The target is a bifunctional nuclease family protein from Halorussus.

Target sequence: MDADIDAVRVAMTDDGPVPVIVLAPNDEEGVLPIFIGFEEAVSIARGMEAEDIGRPMTHDLTLDLVEELGGRVTRVVVSALEDNTYIADLHVDTPRGEAVVDARPSDSLALAARTNAPVEVEDDVFESGRRDRDEFDQLQDIKEVVDLEP

Starting nanobody, numbered sequentially along the chain: QVQLQESGGGLVQAGGSLKLSCTASGLSLSIFGAGWFRQIARKKREFVASIDGIEGNTNYLDSVKGRFIISRDDAKNTLYLQMNSLKPEDTAVYYCAAAITAYSYIDVDEVNYWGQGTQVTVSS

Modelled complex:
């Protein structure tokens, strides 16, 4: 099913912030939350803001390499939950045809945010991990916790 | 500091009931996965029950399903386990657990925070 990156949010704990990506399927009431590391969350948020200030991050370099080799990111699919770990398929058009790369959701979504490539979630993955949007709407957006610009 | 504190354990006769409580500080039980595990003597901790989200999606160990009820009070940040129709094989140390995960099932290896444990003893 088609989904949007609704927000990158932060749950505050006494042991520090815990970032979460909130994926919102277009035709469903729930969300798919994915807990990730702080650096990955910042990278996704920077990609969503379309700001590129300072030296390139790893995800910027990755896209430059893909494009220099004649490729283009075409879509990202959160395709499985295995051993409590989400898996993404990164789809790339190349001169030799479509390539599908098994990747972390955090990396794939960071690339999708920069390219505006479509994001999808497999139906069984969404049903396994779906939560109510209300659980996450009260959390701070990561933009309010960190400065995404230098 | 994140802390989980269990209470409510004790000695009860078979067929009886007991309610365990776990109060959390330093994290919200409504955002993260939360649940109960137990350790029967000389065995690994085994999953008992878990709850997630506002809708309260729950999972139970098959041997306790229908007898145990997990619940959560968000205002008190407190997790509960109502244990009914207790059997001697339910005798164990019961642990409150929290995990950095959004889904209702919690693997023992993914628990980020453990309580101290509370002893439940069911006599014949």
């Amino acid at each position: 099913m088609d989904a949007d990156i609704d927000a990158v949010r932060v749950a505050m704990t006494d042991d520090g912030p815990v970032p979460v990506i909130v994926l919102a399927p277009n035709d469903e009431e729930g969300v798919l939350p994915i807990f990730i590391g702080f650096e990955e969350a910042v990278s996704i948020a920077r990609g969503m803001e379309a700001e590129d200030i300072g030296r390139p991050m790893t995800h910027d370099l990755t896209l430059d390499l893909v494009e220099e080799l004649g490729g283009r990111v075409t879509r990202v699919v959160v395709s499985a939950l295995e051993d409590n770990t989400y898996i993404a398929d990164l789809h790339v058009d190349t001169p030799r045809g479509e390539a599908v790369v098994d990747a972390r959701p955090s990396d794939s979504l960071a690339l999708a945010a920069r390219t505006n490539a479509p994001v999808e979630v497999e139906d069984d993955v969404f049903e396994s991990g779906r939560r109510d949007r209300d659980e996450f709407d009260q959390l701070q957006d990561i933009k309010e916790v960190v400065d995404l610009e230098p | 500091q994140v802390q989980l504190q269990e209470s409510g354990g004790g000695l009860v006769q078979a067929g009886g009931s007991l309610k365990l409580s776990c109060t959390a500080s330093g994290l919200s039980l409504s955002i993260f996965g939360a649940g109960w595990f137990r350790q029967i003597a000389r065995k690994k901790r085994e999953f008992v029950a878990s709850i997630d989200g506002i809708e309260g999606n729950t999972n139970y160990l098959d041997s306790v399903k229908g007898r145990f009820i997990i619940s959560r009070d968000d205002a008190k940040n407190t997790l509960y386990l109502q244990m009914n129709s207790l059997k001697p094989e339910d005798t164990a140390v019961y642990y409150c657990a929290a995990a950095i995960t959004a889904y209702s099932y919690i693997d023992v290896d993914e628990v980020n925070y453990w309580g101290q444990g509370t002893q439940v003893t069911v006599s014949s």

All structures and outcomes below are computed predictions, and none has been checked by experiment.

## Mutant 1: positions 30 and 32

Changing S to A at position 30 and F to Y at position 32, both in CDR1, is predicted to weaken binding greatly. In the parent sequence, the S30 backbone hydrogen-bonds to target R131, and F32 rests on target A11, T13, V18 and F35. The mutant has no reliable binding pose. A hydroxyl may suit that largely nonpolar patch poorly, but either substitution could be responsible.

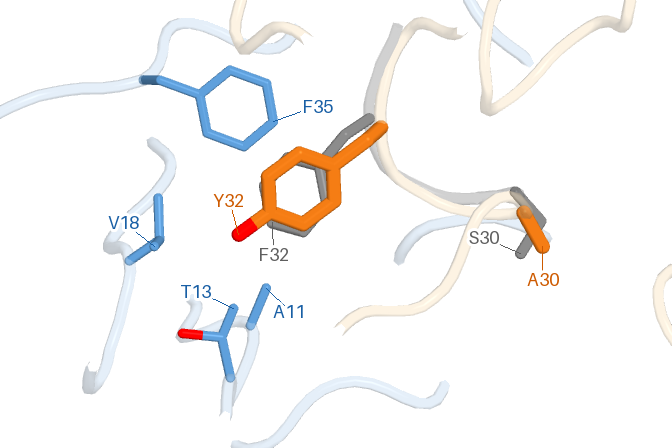
The substitutions at 30 and 32 overlaid on the parent pose near target A11, T13, V18 and F35, with old side chains gray, new ones orange and target residues blue. Only one of the repeated predictions is pictured each time, with dashes for its possible hydrogen bonds; the text follows the consensus of the predictions, so the two can differ.

## Mutant 2: position 32

With F to V at position 32 alone, the predicted effect is strongly negative. No dependable pose emerges. Valine is still hydrophobic, but probably too short to cover the target strand residues that the ring reaches.

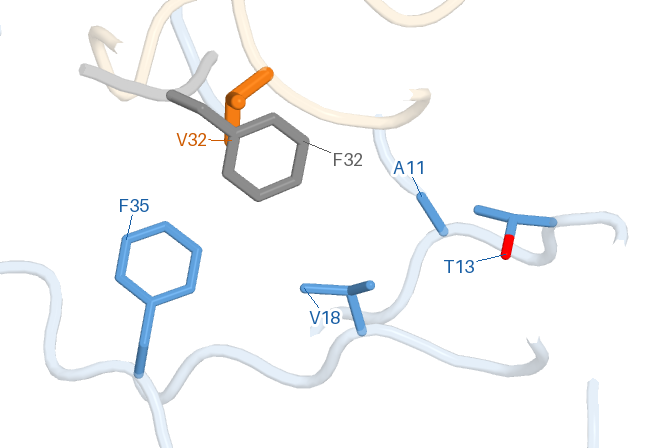
F to V at position 32, with target A11, T13, V18 and F35.

## Mutant 3: position 31

The mutant with I to G at position 31 in CDR1 ranks far lower. The binder's I31 touches target F35 and makes a backbone hydrogen bond to target R131. Glycine removes the nonpolar side chain and may loosen the loop, which could explain why the complex cannot be modelled with confidence.

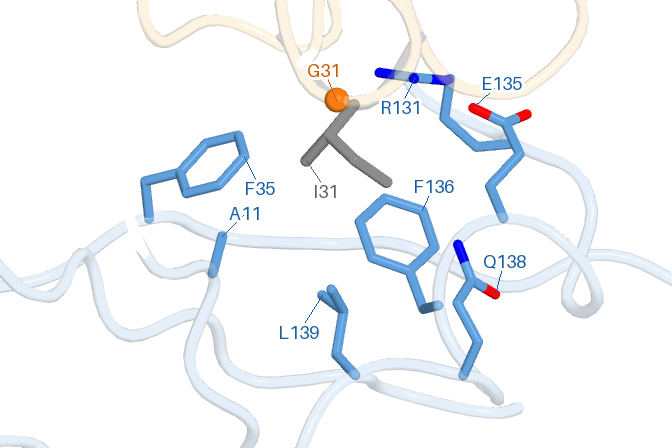
I to G at position 31, overlaid on the parent pose near target F35, R131, F136 and L139.

## Mutant 4: position 110

Substituting E to R at position 110 in CDR3 leaves predicted binding about the same. Glutamate hydrogen-bonds to target N84 and lies against it. Arginine still touches N84 but bonds to target T85 and the D83 backbone instead. Binder Y105 gains a backbone bond to N84, while binder Y103 stops packing there. This polar loop seems to accept either charge, and the parent keeps E110.

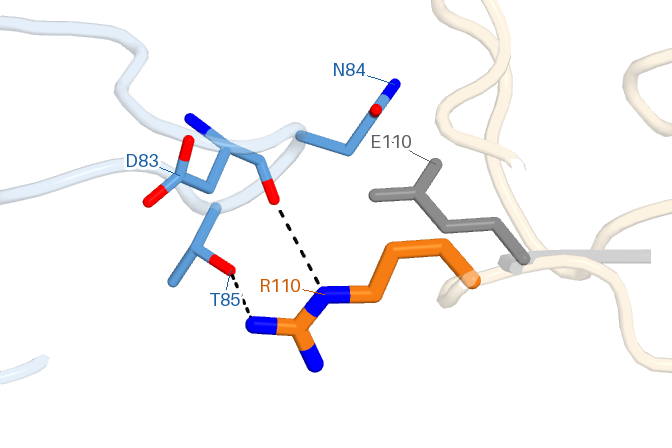
E to R at position 110, with target D83, N84 and T85.

## Mutant 5: positions 31 and 100

Combining I to N at position 31 with I to N at position 100 in CDR3 is expected to give a much weaker binder. Both isoleucines contact target F35, and I100 also reaches target V18. With the amides, no convincing pose is found. Polar groups plausibly fit this greasy surface badly, though their separate effects are unknown.

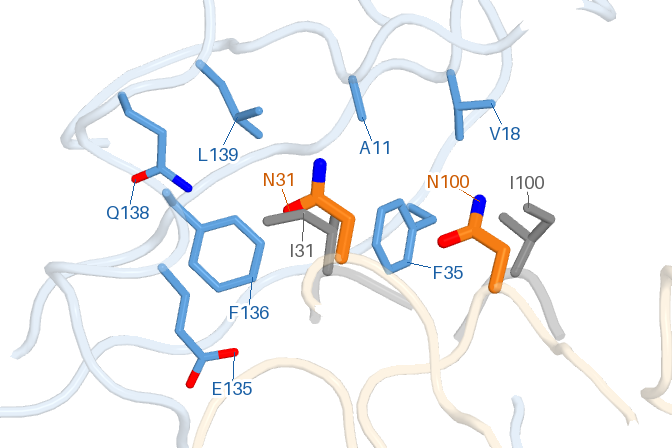
I to N at positions 31 and 100, overlaid on the parent pose near target V18 and F35.

## Mutant 6: position 26

After G to N at position 26 in CDR1, the nanobody is predicted to bind far more weakly. G26 makes a backbone-to-backbone hydrogen bond with target D14, and the mutant has no trustworthy pose. That close approach may depend on glycine's small size or conformational freedom.

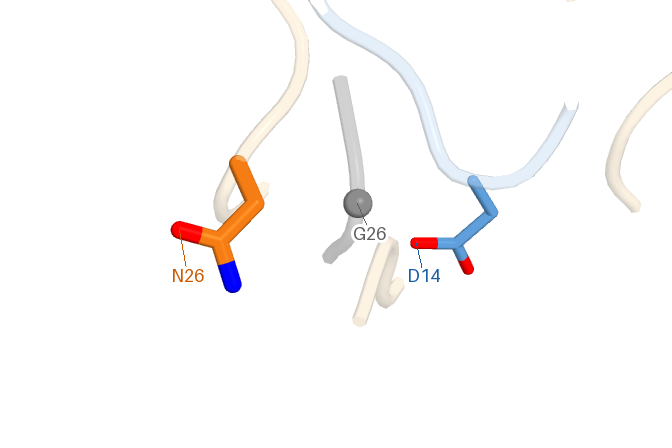
G to N at position 26, with target D14.

## Mutant 7: positions 32 and 113

Pairing F to Y at position 32 with Y to A at position 113 in CDR3 has a large negative predicted effect. The pose is again uncertain. Alanine removes a ring that touches and hydrogen-bonds to target D15, while tyrosine adds polarity at the target's nonpolar patch. Both mutants containing Y32 fare poorly, but neither isolates it.

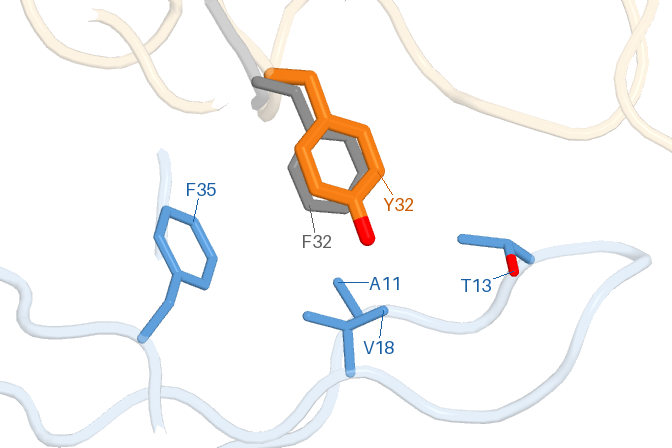
F to Y at position 32, overlaid on the parent pose near target A11, T13, V18 and F35.

## Mutant 8: positions 31 and 32

Introducing I to Y at position 31 and F to W at position 32 ranks far below the parent sequence. The original pair shares target F35, and the enlarged pair yields no reliable complex. Two bulkier neighbors may simply overcrowd the site.

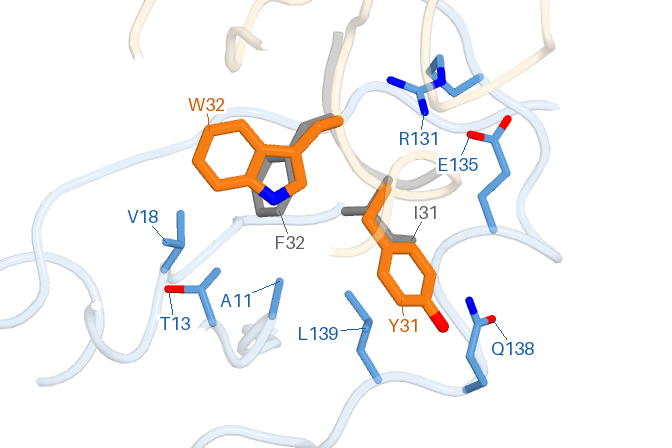
The substitutions at 31 and 32, overlaid on the parent pose near target T13, V18, R131 and L139.

## Mutant 9: position 103

For Y to R at position 103 in CDR3, the predicted effect is neutral. Tyrosine contacts target L81 and N84, hydrogen-bonding to the latter. Arginine keeps only the L81 contact, and binder E110 also loses its bond to N84. Those bonds appear dispensable, but the substitution is not kept.

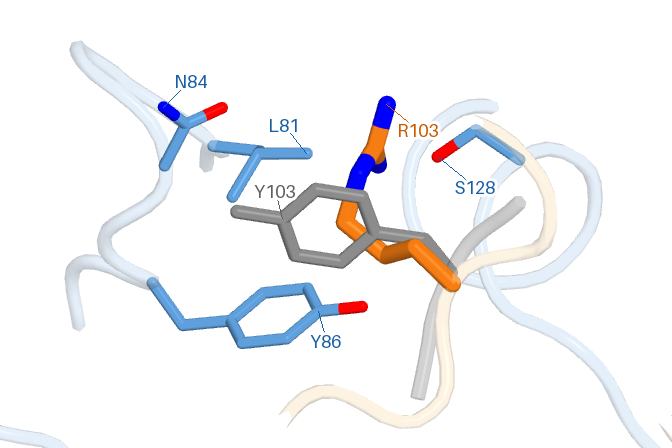
Y to R at position 103, with target L81, N84 and Y86.

## Mutant 10: position 113

Changing Y to W at position 113 is predicted to strengthen binding. Tryptophan preserves the hydrogen bond to target D15, presumably through its ring NH, though the packing there is lost. The backbone of binder framework residue V2 gains a bond to D15, and binder F32 loses contact with target A11. Better anchoring of the D15 loop may explain the gain. This becomes the parent sequence.

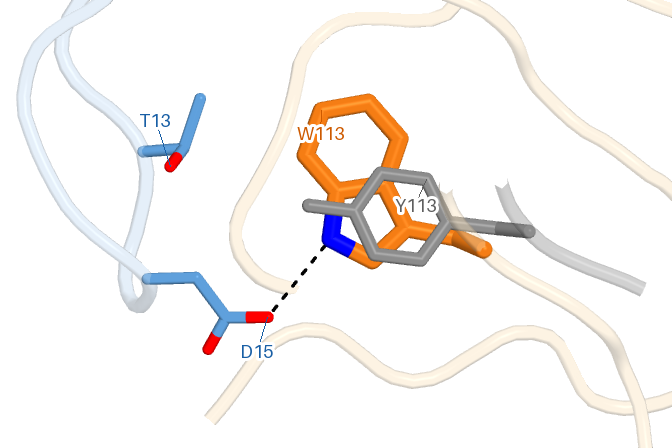
Y to W at position 113, with target T13 and D15.

## Mutant 11: position 100

The mutant with I to F at position 100 is expected to be a weaker binder. Both side chains sit against target V18 and F35, and binder I54 even gains a contact with target D132. The contacts do not explain the decline, though a flat ring may fit less well than a branched chain.

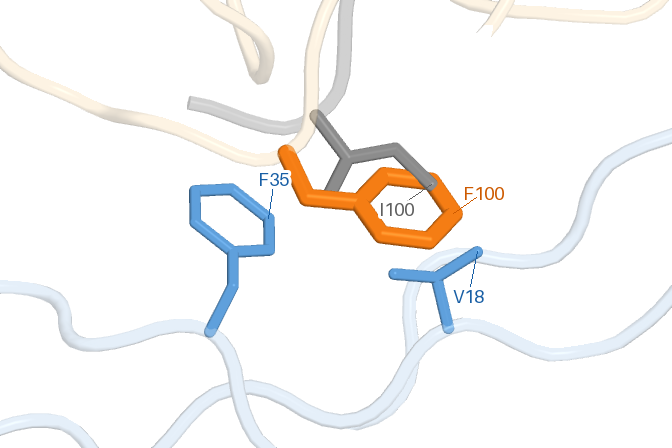
I to F at position 100, with target V18 and F35.

## Mutant 12: position 31

On its own, I to Y at position 31 ranks lower. In the current parent, I31 touches target F35, F136 and L139, and its backbone bonds to target R131. Tyrosine retains only L139, suggesting that it cannot settle into the space isoleucine fills.

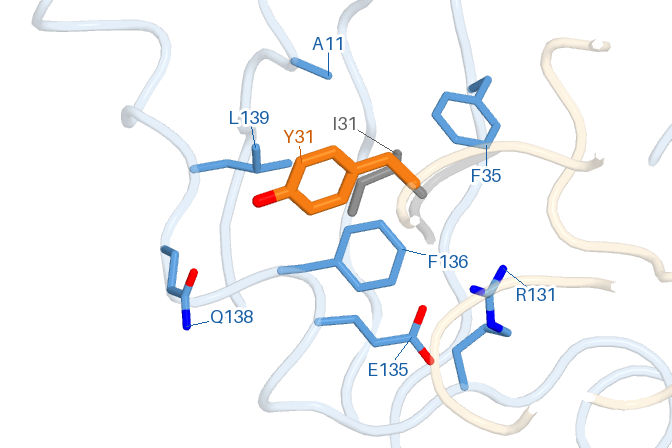
I to Y at position 31, with target F35, R131, F136 and L139.

## Mutant 13: position 27

Substituting L to W at position 27 in CDR1 is predicted to weaken binding sharply. Leucine lies against target T13, whereas tryptophan leaves the pose unresolved. The indole is probably too large for this spot.

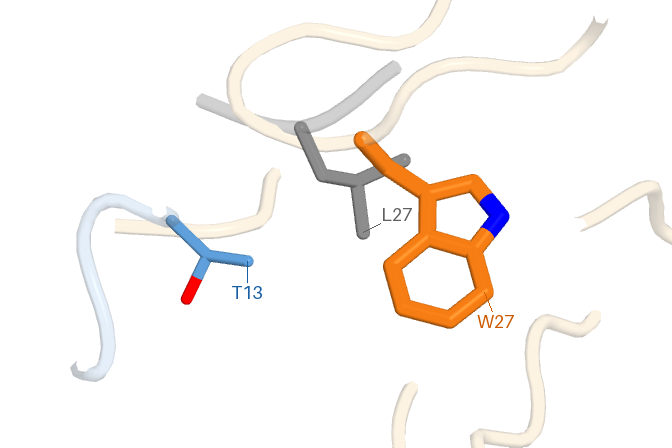
L to W at position 27, overlaid on the parent pose near target T13.

## Mutant 14: positions 30 and 103

With S to D at position 30 and Y to L at position 103, the nanobody is predicted to bind more tightly. D30 keeps the backbone bond to target R131, and L103 keeps the contacts with target L81 and N84. Binder A102 gains a backbone bond to R131, while binder I31 loses its own, as does binder Q1 with target D14. Aspartate may complement the arginine's charge, and leucine may suit L81, but the credit cannot be divided. Both substitutions are carried forward.

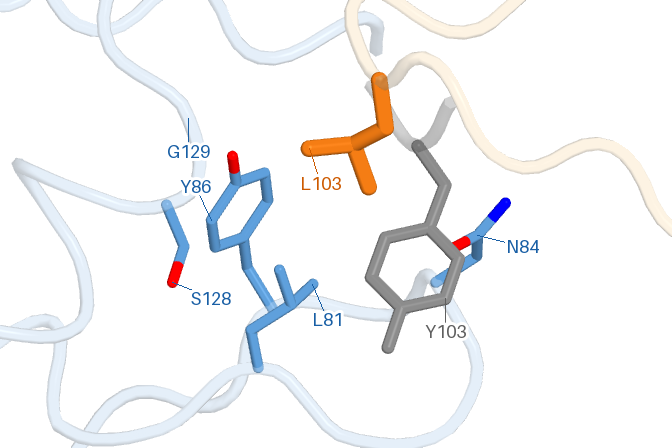
Y to L at position 103, with target L81, N84 and Y86.

## Mutant 15: positions 54 and 105

Making I to Y at position 54 in CDR2 and Y to I at position 105 in CDR3 leaves the ranking essentially unchanged. Residue 54 trades its contact with target E135 for target R130, R131 and D132. Residue 105 keeps its backbone bond to target N84, and binder A102 loses contact with target F35. Gains and losses may cancel, and neither substitution is kept.

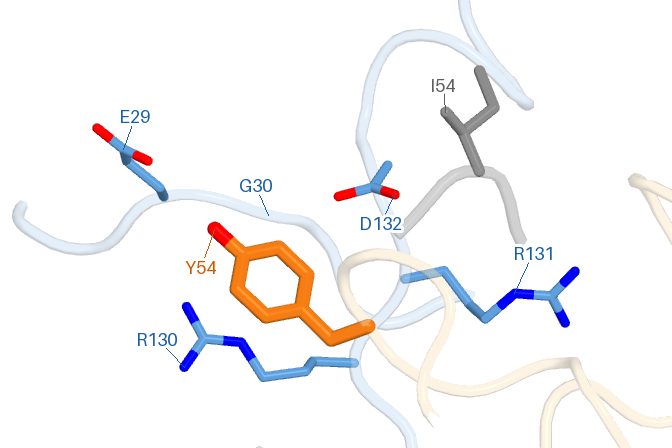
I to Y at position 54, with the old binder overlaid on the new pose near target R130, R131 and D132.

## Mutant 16: position 105

For Y to L at position 105, the predicted effect is positive. The tyrosine's backbone bonds to target N84, whereas leucine makes no consistent target contact. Instead, binder S104 takes up a backbone bond to N84 and binder L103 reaches target Y86, although binder I31 loses target F136. The benefit looks indirect, perhaps from a better-seated CDR3. L105 joins the parent sequence.

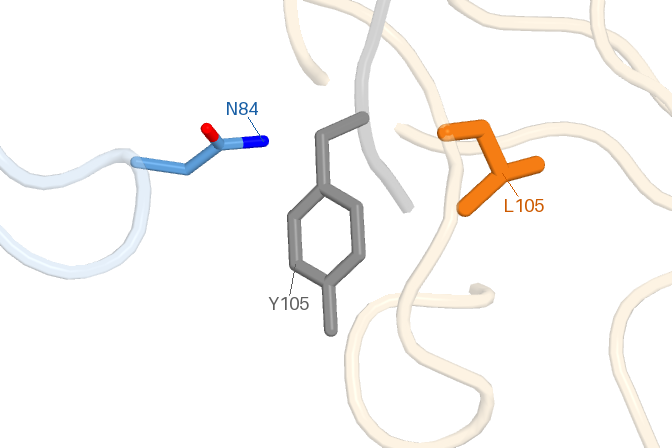
Y to L at position 105, with target N84.

## Mutant 17: position 53

The mutant with G to K at position 53 in CDR2 ranks lower. Glycine only grazes target R131 and E135. Lysine lies against E135, but binder I54 loses its backbone bond to that helix residue. The added bulk may shift the loop enough to outweigh any charge attraction, so G53 stays.

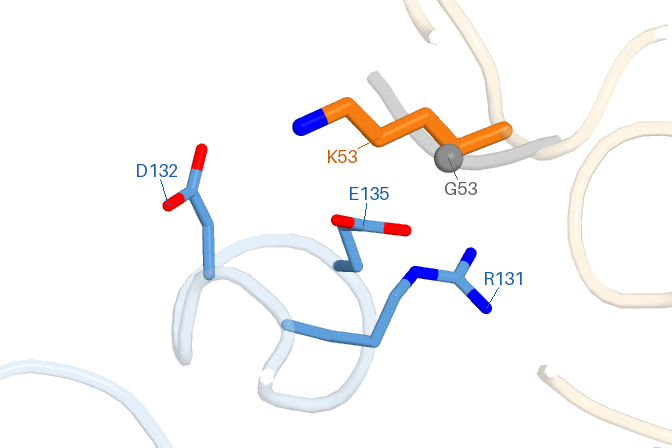
G to K at position 53, with target R131, D132 and E135.

## What the predictions favor

The best design is mutant 16, which carries D30, L103, L105 and W113. It ranks far above the start and has a confidently modelled interface.

Final sequence: QVQLQESGGGLVQAGGSLKLSCTASGLSLDIFGAGWFRQIARKKREFVASIDGIEGNTNYLDSVKGRFIISRDDAKNTLYLQMNSLKPEDTAVYYCAAAITALSLIDVDEVNWWGQGTQVTVSS

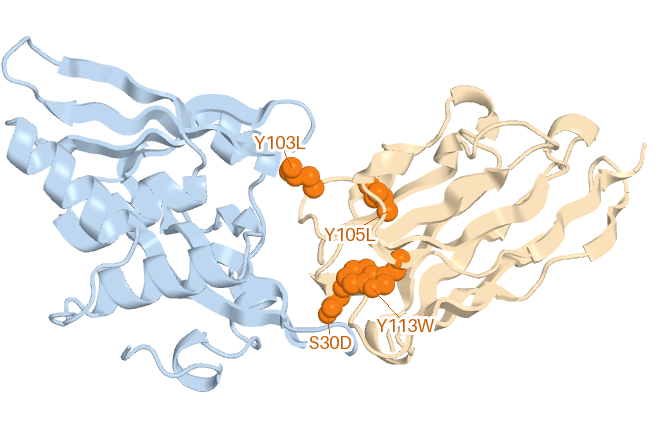
The final complex, with the target pale blue, the binder pale orange and side chains that differ from the start as orange spheres.

The predictions favor closely fitted nonpolar side chains over target T13, V18 and F35: binder L27, I31, F32 and I100. Every mutant that makes these smaller, larger or more polar ranks lower.

At the target's D14 and D15 loop, they favor glycine at binder position 26 and a hydrogen-bonding tryptophan at 113. Around target R131 and E135, the modelled hydrogen bonds come from the backbone of binder D30, A102 and I54, and glycine is preferred to lysine at 53.

The target surface around L81, N84 and Y86 is more forgiving. Binder position 110 accepts either charge, leucine at 105 helps, and leucine at 103 is favored together with D30. This side of CDR3 leaves room for variation, while changes to the hydrophobic core or G26 are best avoided.